# Minibinder design notes: Roadblock/LAMTOR2 domain-containing protein

The target is a Roadblock/LAMTOR2 domain-containing protein from Nitrososphaerota; the sequence used may be one domain of it.

Target sequence: MIMDYDQICKNVLGIDPKVRFAGICDETGETKYGGMREGLTSLLSPQESQKSNLQAVGRWGLRKSLTSKTGRGIYAMTQYEKLTRITIPLDDDHLLVVTTEVDADHRNIINNTLKLIQQ

Starting binder sequence: SKEEKKEEKKEIVKPVMKTAVAITIAVYQLAEDQGPDTDLGKLLTSLANKFLEKVIDLSVAFLKSN

The predicted pose of the binder on its target:
């Protein structure tokens, strides 16, 4: 079965109303699929968002050097004062980026997101 | 076209980012070889982090430039 990246983003937003953003970016940090939940305003400008995504791309690249010891990385989570950011590598060229409210049920969101992308 | 220029810039950024990550890993390995707790090891680790962050900043600016 071929996973539809637009549908994945829609389904991730549907996991929990506290999911603010579900998008998939390429290796330059440009969001190609999905985006912000309707009615919400991003905390970041488009340039700041791309910078944040490219930082995540770089950090995931660094993690790959440890795969022989730790196994493949599955997700990363950063807790900020104003939001939570989760990144999940989908393939060599794409990252799923999910942001939530700080008080969201992050464990449940991560677990259900992983189930969606593993199908 | 503007879209063609954007794609050309992305095709430049991709290998730049891959190269920057490879260099960062190599500098981390050098820091490990010197002893990460030594002053030299700590300096090399800091350098690697700053280098990657700078390449990211430059890449974003390049992608936005006309």
């Amino acid at each position: 079965m071929i996973m539809d990246y637009d549908q994945i983003c829609k389904n991730v937003l549907g996991i929990d109303p506290k999911v603010r953003f579900a998008g998939i970016c390429d290796e330059t940090g440009e969001t190609k699929y999905g985006g912000m939940r309707e009615g919400l305003t991003s905390l970041l400008s488009p340039q700041e968002s791309q910078k944040s995504n490219l930082q995540a791309v770089g950090r995931w690249g660094l993690r790959k050097s440890l795969t022989s010891k730790t196994g493949r990385g599955i997700y990363a989570m950063t807790q900020y004062e104003k939001l939570t950011r989760i990144t999940i590598p989908l393939d060599d060229d794409h990252l799923l980026v999910v942001t939530t409210e700080v008080d969201a049920d992050h464990r449940n969101i991560i677990n259900n997101t992983l189930k969606l992308i593993q199908q | 076209s503007k879209e063609e220029k954007k794609e050309e810039k992305k095709e430049i950024v991709k290998p730049v980012m891959k190269t920057a990550v490879a260099i960062t890993i190599a500098v981390y390995q050098l820091a490990e070889d010197q002893g990460p707790d030594t002053d030299l090891g700590k300096l090399l680790t800091s350098l690697a982090n700053k280098f990657l962050e700078k390449v990211i900043d430059l890449s974003v600016a390049f992608l936005k430039s006309n």

Every structure and binding outcome below was computed, and no laboratory measurement of affinity stands behind any of them.

## Positions 52, 56 and 25: facing L54 to S65

The first candidate combined two swaps on the binder's helix 2, L52F + I56V, and came out ahead of the starting design in the prediction. L52 had packed against the target's L62; F52 lay against the target's G58 and R59 instead. V56 kept the contacts I56 had made with the target's L54 and Q55. On helix 1, the binder's Y28 lost its contact with L62, while K10 gained packing against E30. The larger, aromatic F52 probably offered more surface to its new neighbors, but the swaps came together, so neither can be credited alone. Both were carried into the new baseline.

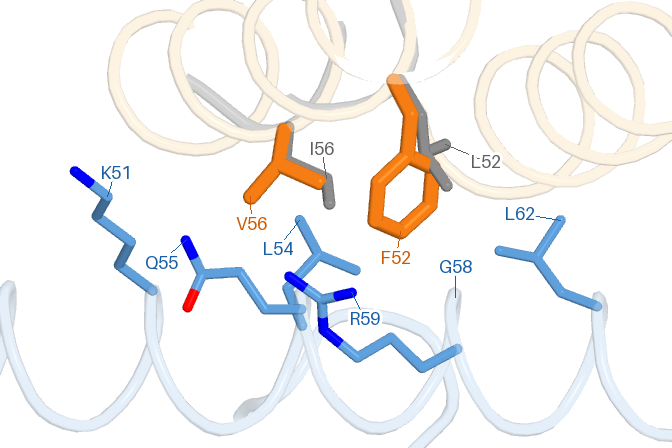
L52F and I56V beside the target's K51, L54, Q55, G58, R59 and L62; old side chains are gray, new ones orange and target residues blue. Throughout, dashed lines are the polar contacts of just the one model drawn; some don't hold up in repeat predictions, and the text doesn't count them.

The next candidate, I25T + F52L, was predicted to be harmless, level with the baseline, which stayed as it was. On helix 1, I25 had packed against the target's L62 and S65, and the smaller, more polar T25 only grazed them. On helix 2, L52 gave up G58 and R59 and returned to L62. K10 also lost its packing against E30. With two swaps at once, a loss at one position could have been hidden by a gain at the other, so this result doesn't show that either is neutral by itself.

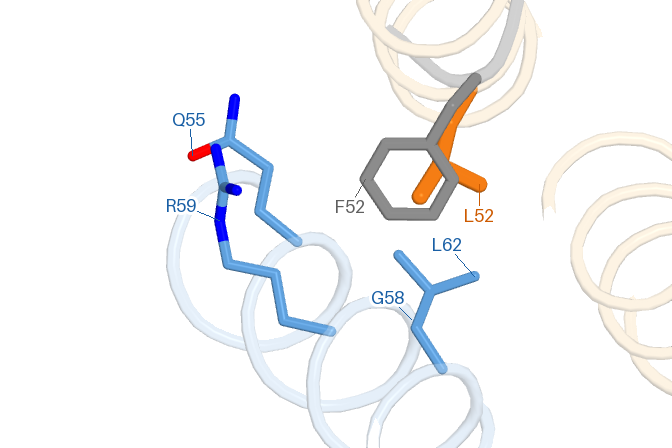
F52L, with the target's Q55, G58, R59 and L62.

I25L tested position 25 alone, and the predicted effect was neutral; the baseline was kept. L25 packed against the same two target residues as I25 had, L62 and S65. Leucine and isoleucine are both nonpolar and equal in size, which probably explains why the exchange made so little difference here.

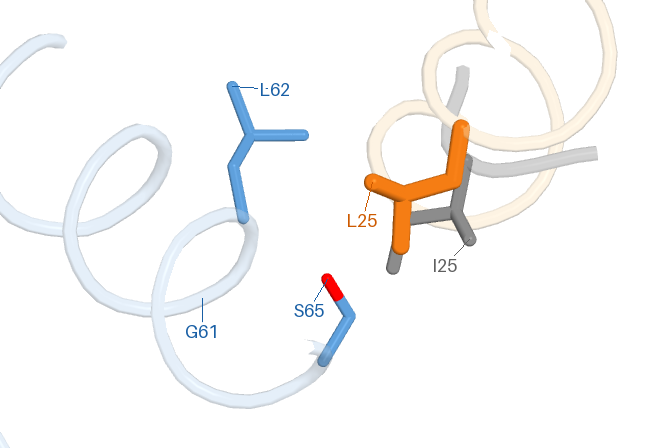
I25L, with the target's G61, L62 and S65.

V56L, back on helix 2, was expected to hurt binding badly, and it was dropped. L56 still packed against the target's L54 and Q55, just as V56 had. The only recorded loss was nearby, where the binder's F52 no longer touched R59. Leucine is larger than valine, so it may have fitted less comfortably beside F52, but the contacts alone don't account for so large a predicted drop.

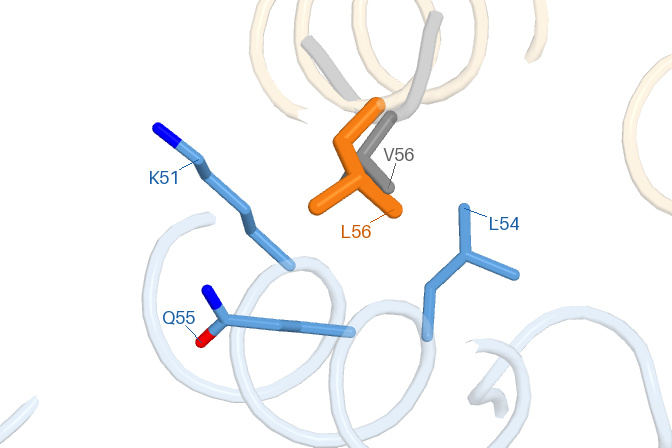
V56L, with the target's K51, L54 and Q55.

## Positions 21 and 24: facing L62

V21E put an acid on helix 1 and came out behind the baseline in the prediction, so V21 stayed. The valine had packed against the target's G58, G61 and L62. E21 still reached G61 and L62 but lost G58, and F52 again lost its contact with R59. A likely reason is that a negative charge suits nonpolar surroundings such as L62 poorly, even when some of the contact survives.

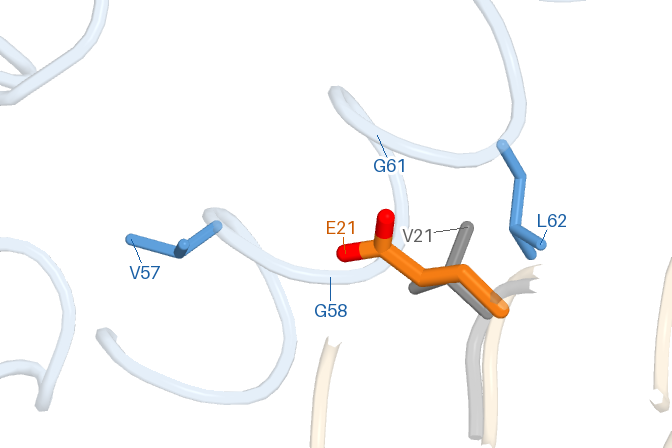
V21E, with the target's V57, G58, G61 and L62.

T24I, also on helix 1, was predicted to be helpful, and it joined the baseline. Both T24 and I24 packed against the target's L62, so the partner didn't change. What changed was the side chain: isoleucine is larger and fully nonpolar, which probably makes it a better match for a leucine. Over on helix 2, F52 gained packing against Q55, while E53 lost its hydrogen bond to that same residue. The prediction improved despite the lost bond.

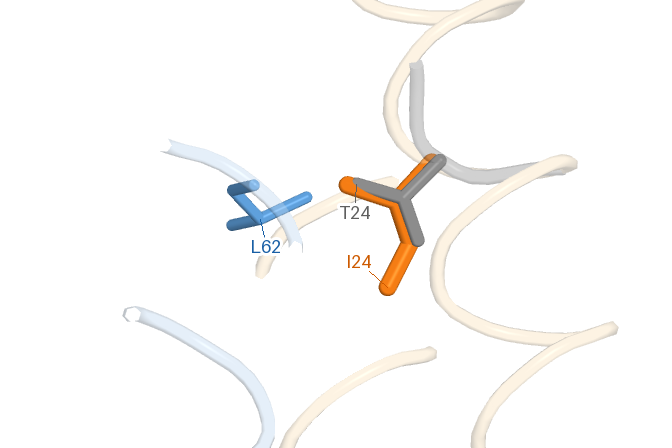
T24I, with the target's L62.

## Positions 63 and 25: facing T28, Q50 and S65

L63I changed a helix 2 residue at the edge of the interface, and the predicted effect was negative; the baseline held. L63 had made only slight contact with the target's T28 and Q50, whereas I63 packed properly against T28. V60 also picked up Q50. Against those gains, K10 lost its packing against E30, and the binder's E7 came close to E30, an acid near an acid. That repulsion may have contributed, but the contacts give no clear explanation.

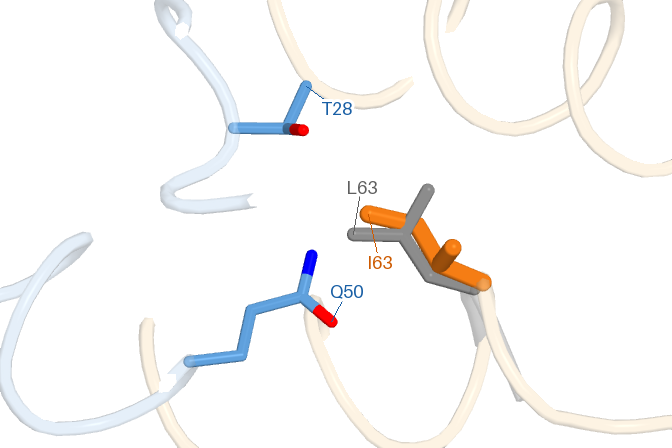
L63I, with the target's T28 and Q50.

I25F returned to helix 1 and finished level with the baseline in the prediction, so it was not adopted. In this baseline I25 packed against the target's S65; F25 reached L62, S65 and L66. D57 and V60 gained packing as well, against K51 and Q50. Elsewhere, though, K18 lost its salt bridge with E27, K10 its packing against E30, and F52 its contact with R59. The larger side chain's extra nonpolar contact was probably offset by these losses.

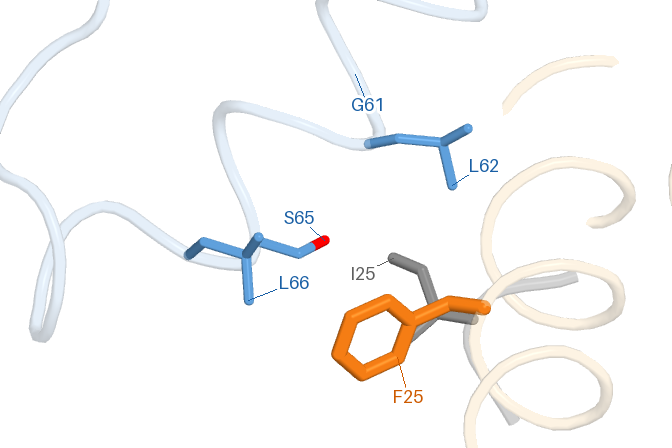
I25F, with the target's G61, L62, S65 and L66.

## Positions 17, 18 and 14: facing L54 and E27

M17L, on helix 1, fell far behind the baseline in the prediction and was rejected. The methionine had packed against the target's L54, and so did the leucine, with no other contact recorded as gained or lost. Both side chains are nonpolar, so polarity can't be the reason. The contacts leave this large predicted loss unexplained.

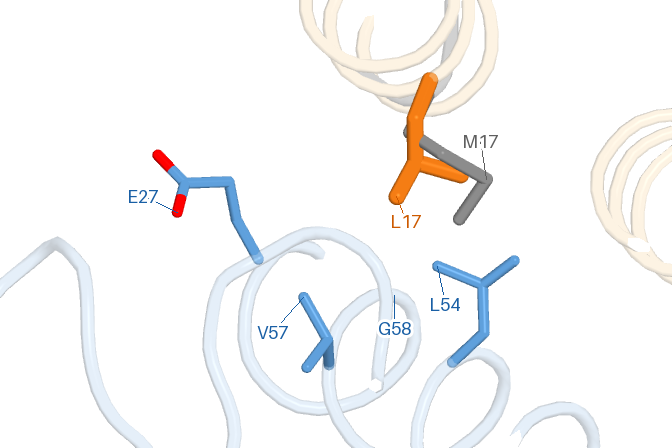
M17L, with the target's E27, L54, V57 and G58.

K18L was predicted to be harmful, and K18 was retained. One step along helix 1 from M17, the lysine had formed a salt bridge with the target's E27. Leucine carries no charge and held no lasting contact with the target; the only gain was V60 packing against Q50. Losing a positive charge opposite an acid is the likeliest reason for the drop.

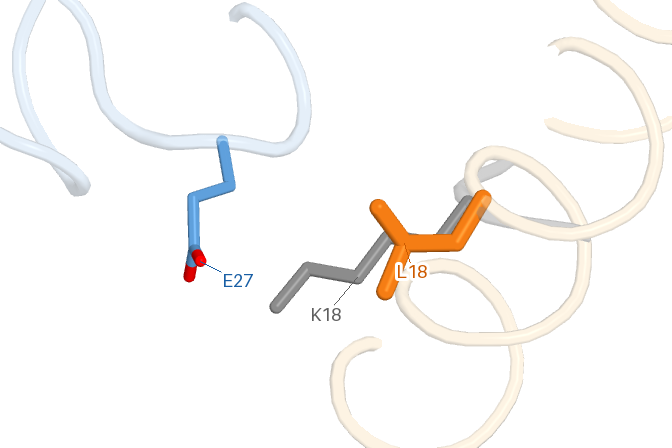
K18L, with the target's E27.

K14Y was expected to hurt, and by a wide margin, so the baseline stood. K14, also on helix 1, had both packed against the target's E27 and paired with it in a salt bridge. With tyrosine there, the modelled complex was too uncertain for its contacts to be read. Tyrosine is aromatic but has no positive charge to offer E27, which plausibly weakened this end of the interface.

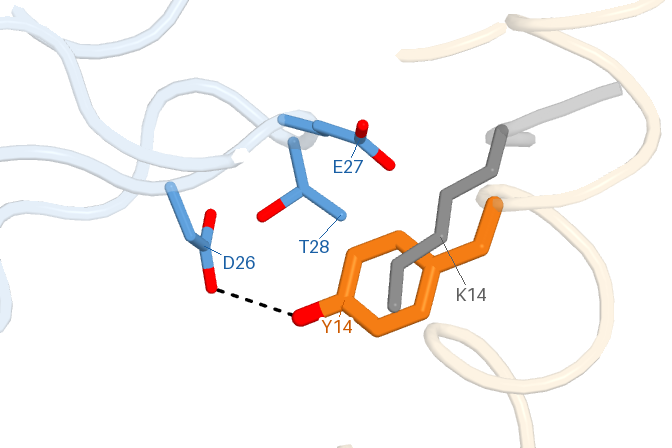
K14Y, with the target's D26, E27 and T28.

M17R brought a charge to position 17, and it too came out far behind in the prediction; M17 remained. The methionine's partner was the target's L54. No trustworthy placement emerged for the arginine version, so there are no new contacts to compare. A positively charged side chain is a poor match for a leucine, which may be part of the reason. That can't be the whole story of this position, since uncharged leucine had also done badly there.

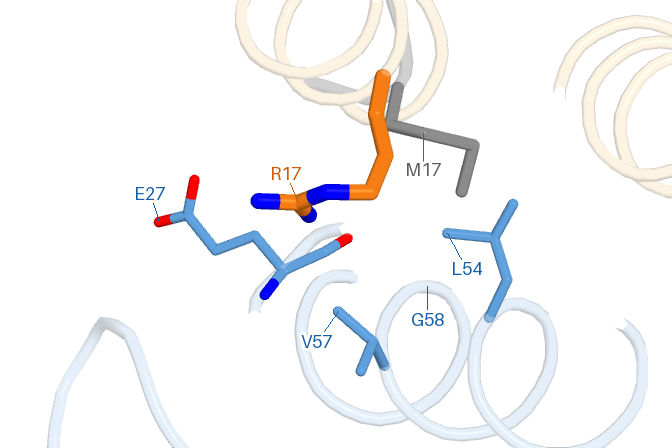
M17R, with the target's E27, L54, V57 and G58.

## Positions 52 and 64: facing P46 to R59

F52M, on helix 2, came out behind the baseline in the prediction, and F52 was kept. The phenylalanine had packed against the target's Q55, G58 and R59. M52 held on to G58 and gained L62, but lost Q55 and R59. Nearby, K64 lost its packing against Q47 while V60 gained Q50. Methionine is nonpolar but not aromatic, so the flat ring of F52 probably suited these neighbors better.

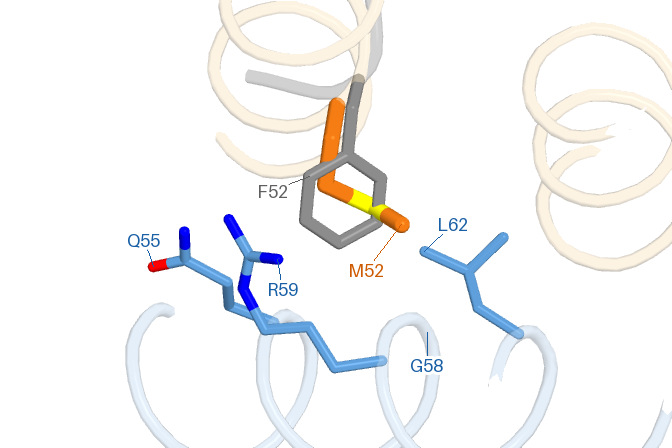
F52M, with the target's Q55, G58, R59 and L62.

K64W, near the end of helix 2, was predicted to be strongly helpful and entered the baseline. K64 had packed against the target's Q47 and hydrogen-bonded to Q50. W64 kept both of those interactions and added packing against P46. Tryptophan's large aromatic side chain is well suited to covering a proline, and that added contact is the likeliest source of the predicted gain.

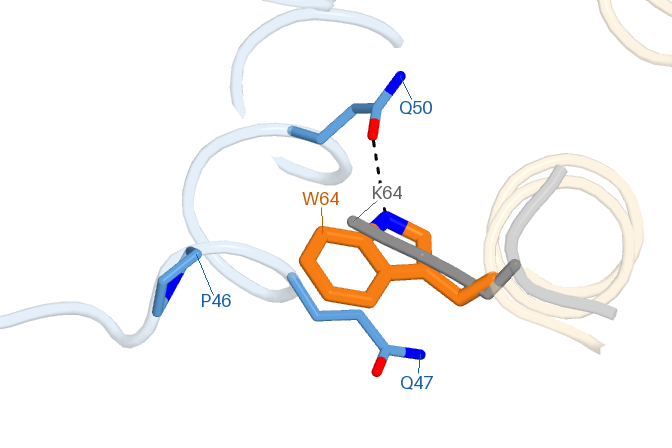
K64W, with the target's P46, Q47 and Q50.

M17L + W64N, one swap on each helix, landed far behind the new baseline in the prediction, and neither was kept. L17 still packed against the target's L54. N64 kept the hydrogen bond to Q50 but lost the packing against P46 and Q47, as expected of a much smaller, polar side chain. V13 also lost T28, while V56 gained K51 and L63 gained T28. M17L had already been predicted to be very harmful alone, so this pair can't show how much W64N cost.

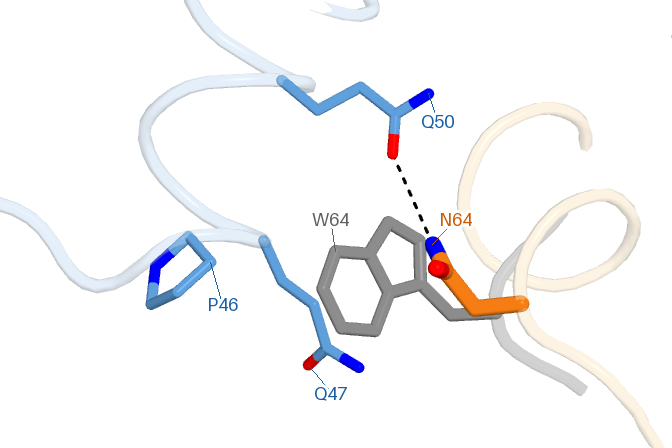
W64N, with the target's P46, Q47 and Q50.

## Positions 63 and 13: facing T28 and Q50

L63A was expected to hurt severely, and L63 stayed in place. The leucine had only brushed the target's T28 and Q50; the alanine still brushed Q50 but no longer met T28. So small a change in contact doesn't explain so large a predicted loss. Alanine is much smaller, and L63 may matter for something other than touching the target, though these contacts can't show what.

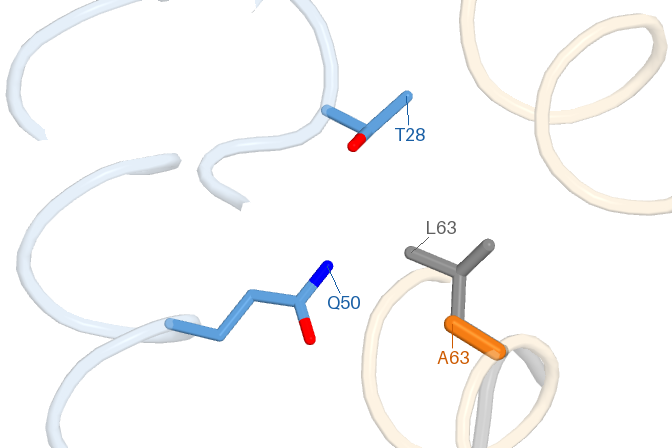
L63A, with the target's T28 and Q50.

V13A, on helix 1, was predicted to be harmful, so V13 was left alone. The valine had packed against the target's T28, and the alanine made no lasting contact with the target at all. Here the smaller side chain and the lost contact agree with the outcome: alanine was probably too short to cover T28.

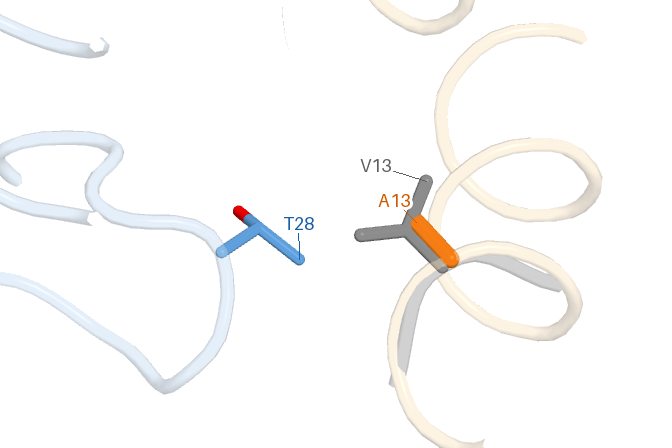
V13A, with the target's T28.

## The final design

The overall best was the baseline that K64W had created. It carried four swaps from the start, T24I + L52F + I56V + K64W, and was predicted to bind far better than the starting design.

Final binder sequence: SKEEKKEEKKEIVKPVMKTAVAIIIAVYQLAEDQGPDTDLGKLLTSLANKFFEKVVDLSVAFLWSN

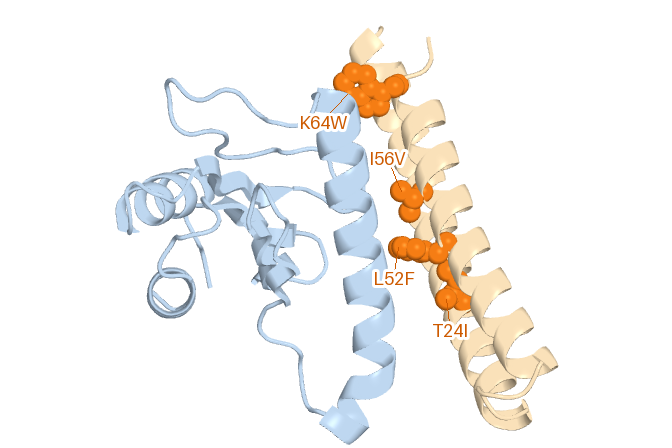
The whole final complex, with the target in pale blue, the binder in pale orange and the side chains that differ from the start as orange spheres.

## What this target wants from a binder

The predictions favored a binder that set two helices against a mostly nonpolar strip of the target and met its acidic loop with lysines. The clearest single gain was at position 64, where a large aromatic side chain covered P46 and kept its contacts with Q47 and Q50. At position 52, phenylalanine was favored over methionine beside Q55, G58 and R59; leucine there was tried only as part of a pair that came out level.

Facing L62, position 24 favored isoleucine over threonine, and position 21 favored valine over an acid. Position 25 was more forgiving: isoleucine, leucine and phenylalanine were predicted to do about equally well. Position 56 called for valine rather than leucine, but whether valine beats the original isoleucine is unsettled, because that swap arrived together with L52F.

Position 17, against L54, was the least tolerant. Methionine was favored strongly over both leucine and arginine, so being nonpolar was not enough. Leucine was preferred at position 63 and valine at position 13, the latter to cover T28.

Near the loop, K14 and K18 both paired with E27, and replacing either with an uncharged residue was predicted to hurt. K6 and K10 formed salt bridges with E30, K10 also with D26, and D57 formed one with K51. Those three were never varied, so keeping them is sensible but untested. The predictions advise against placing an acid or arginine against the nonpolar strip, removing lysines that face E27, and trimming V13 or L63 to alanine. They also warn that a swap can keep its contacts and still be expected to fail, as M17L and V56L did.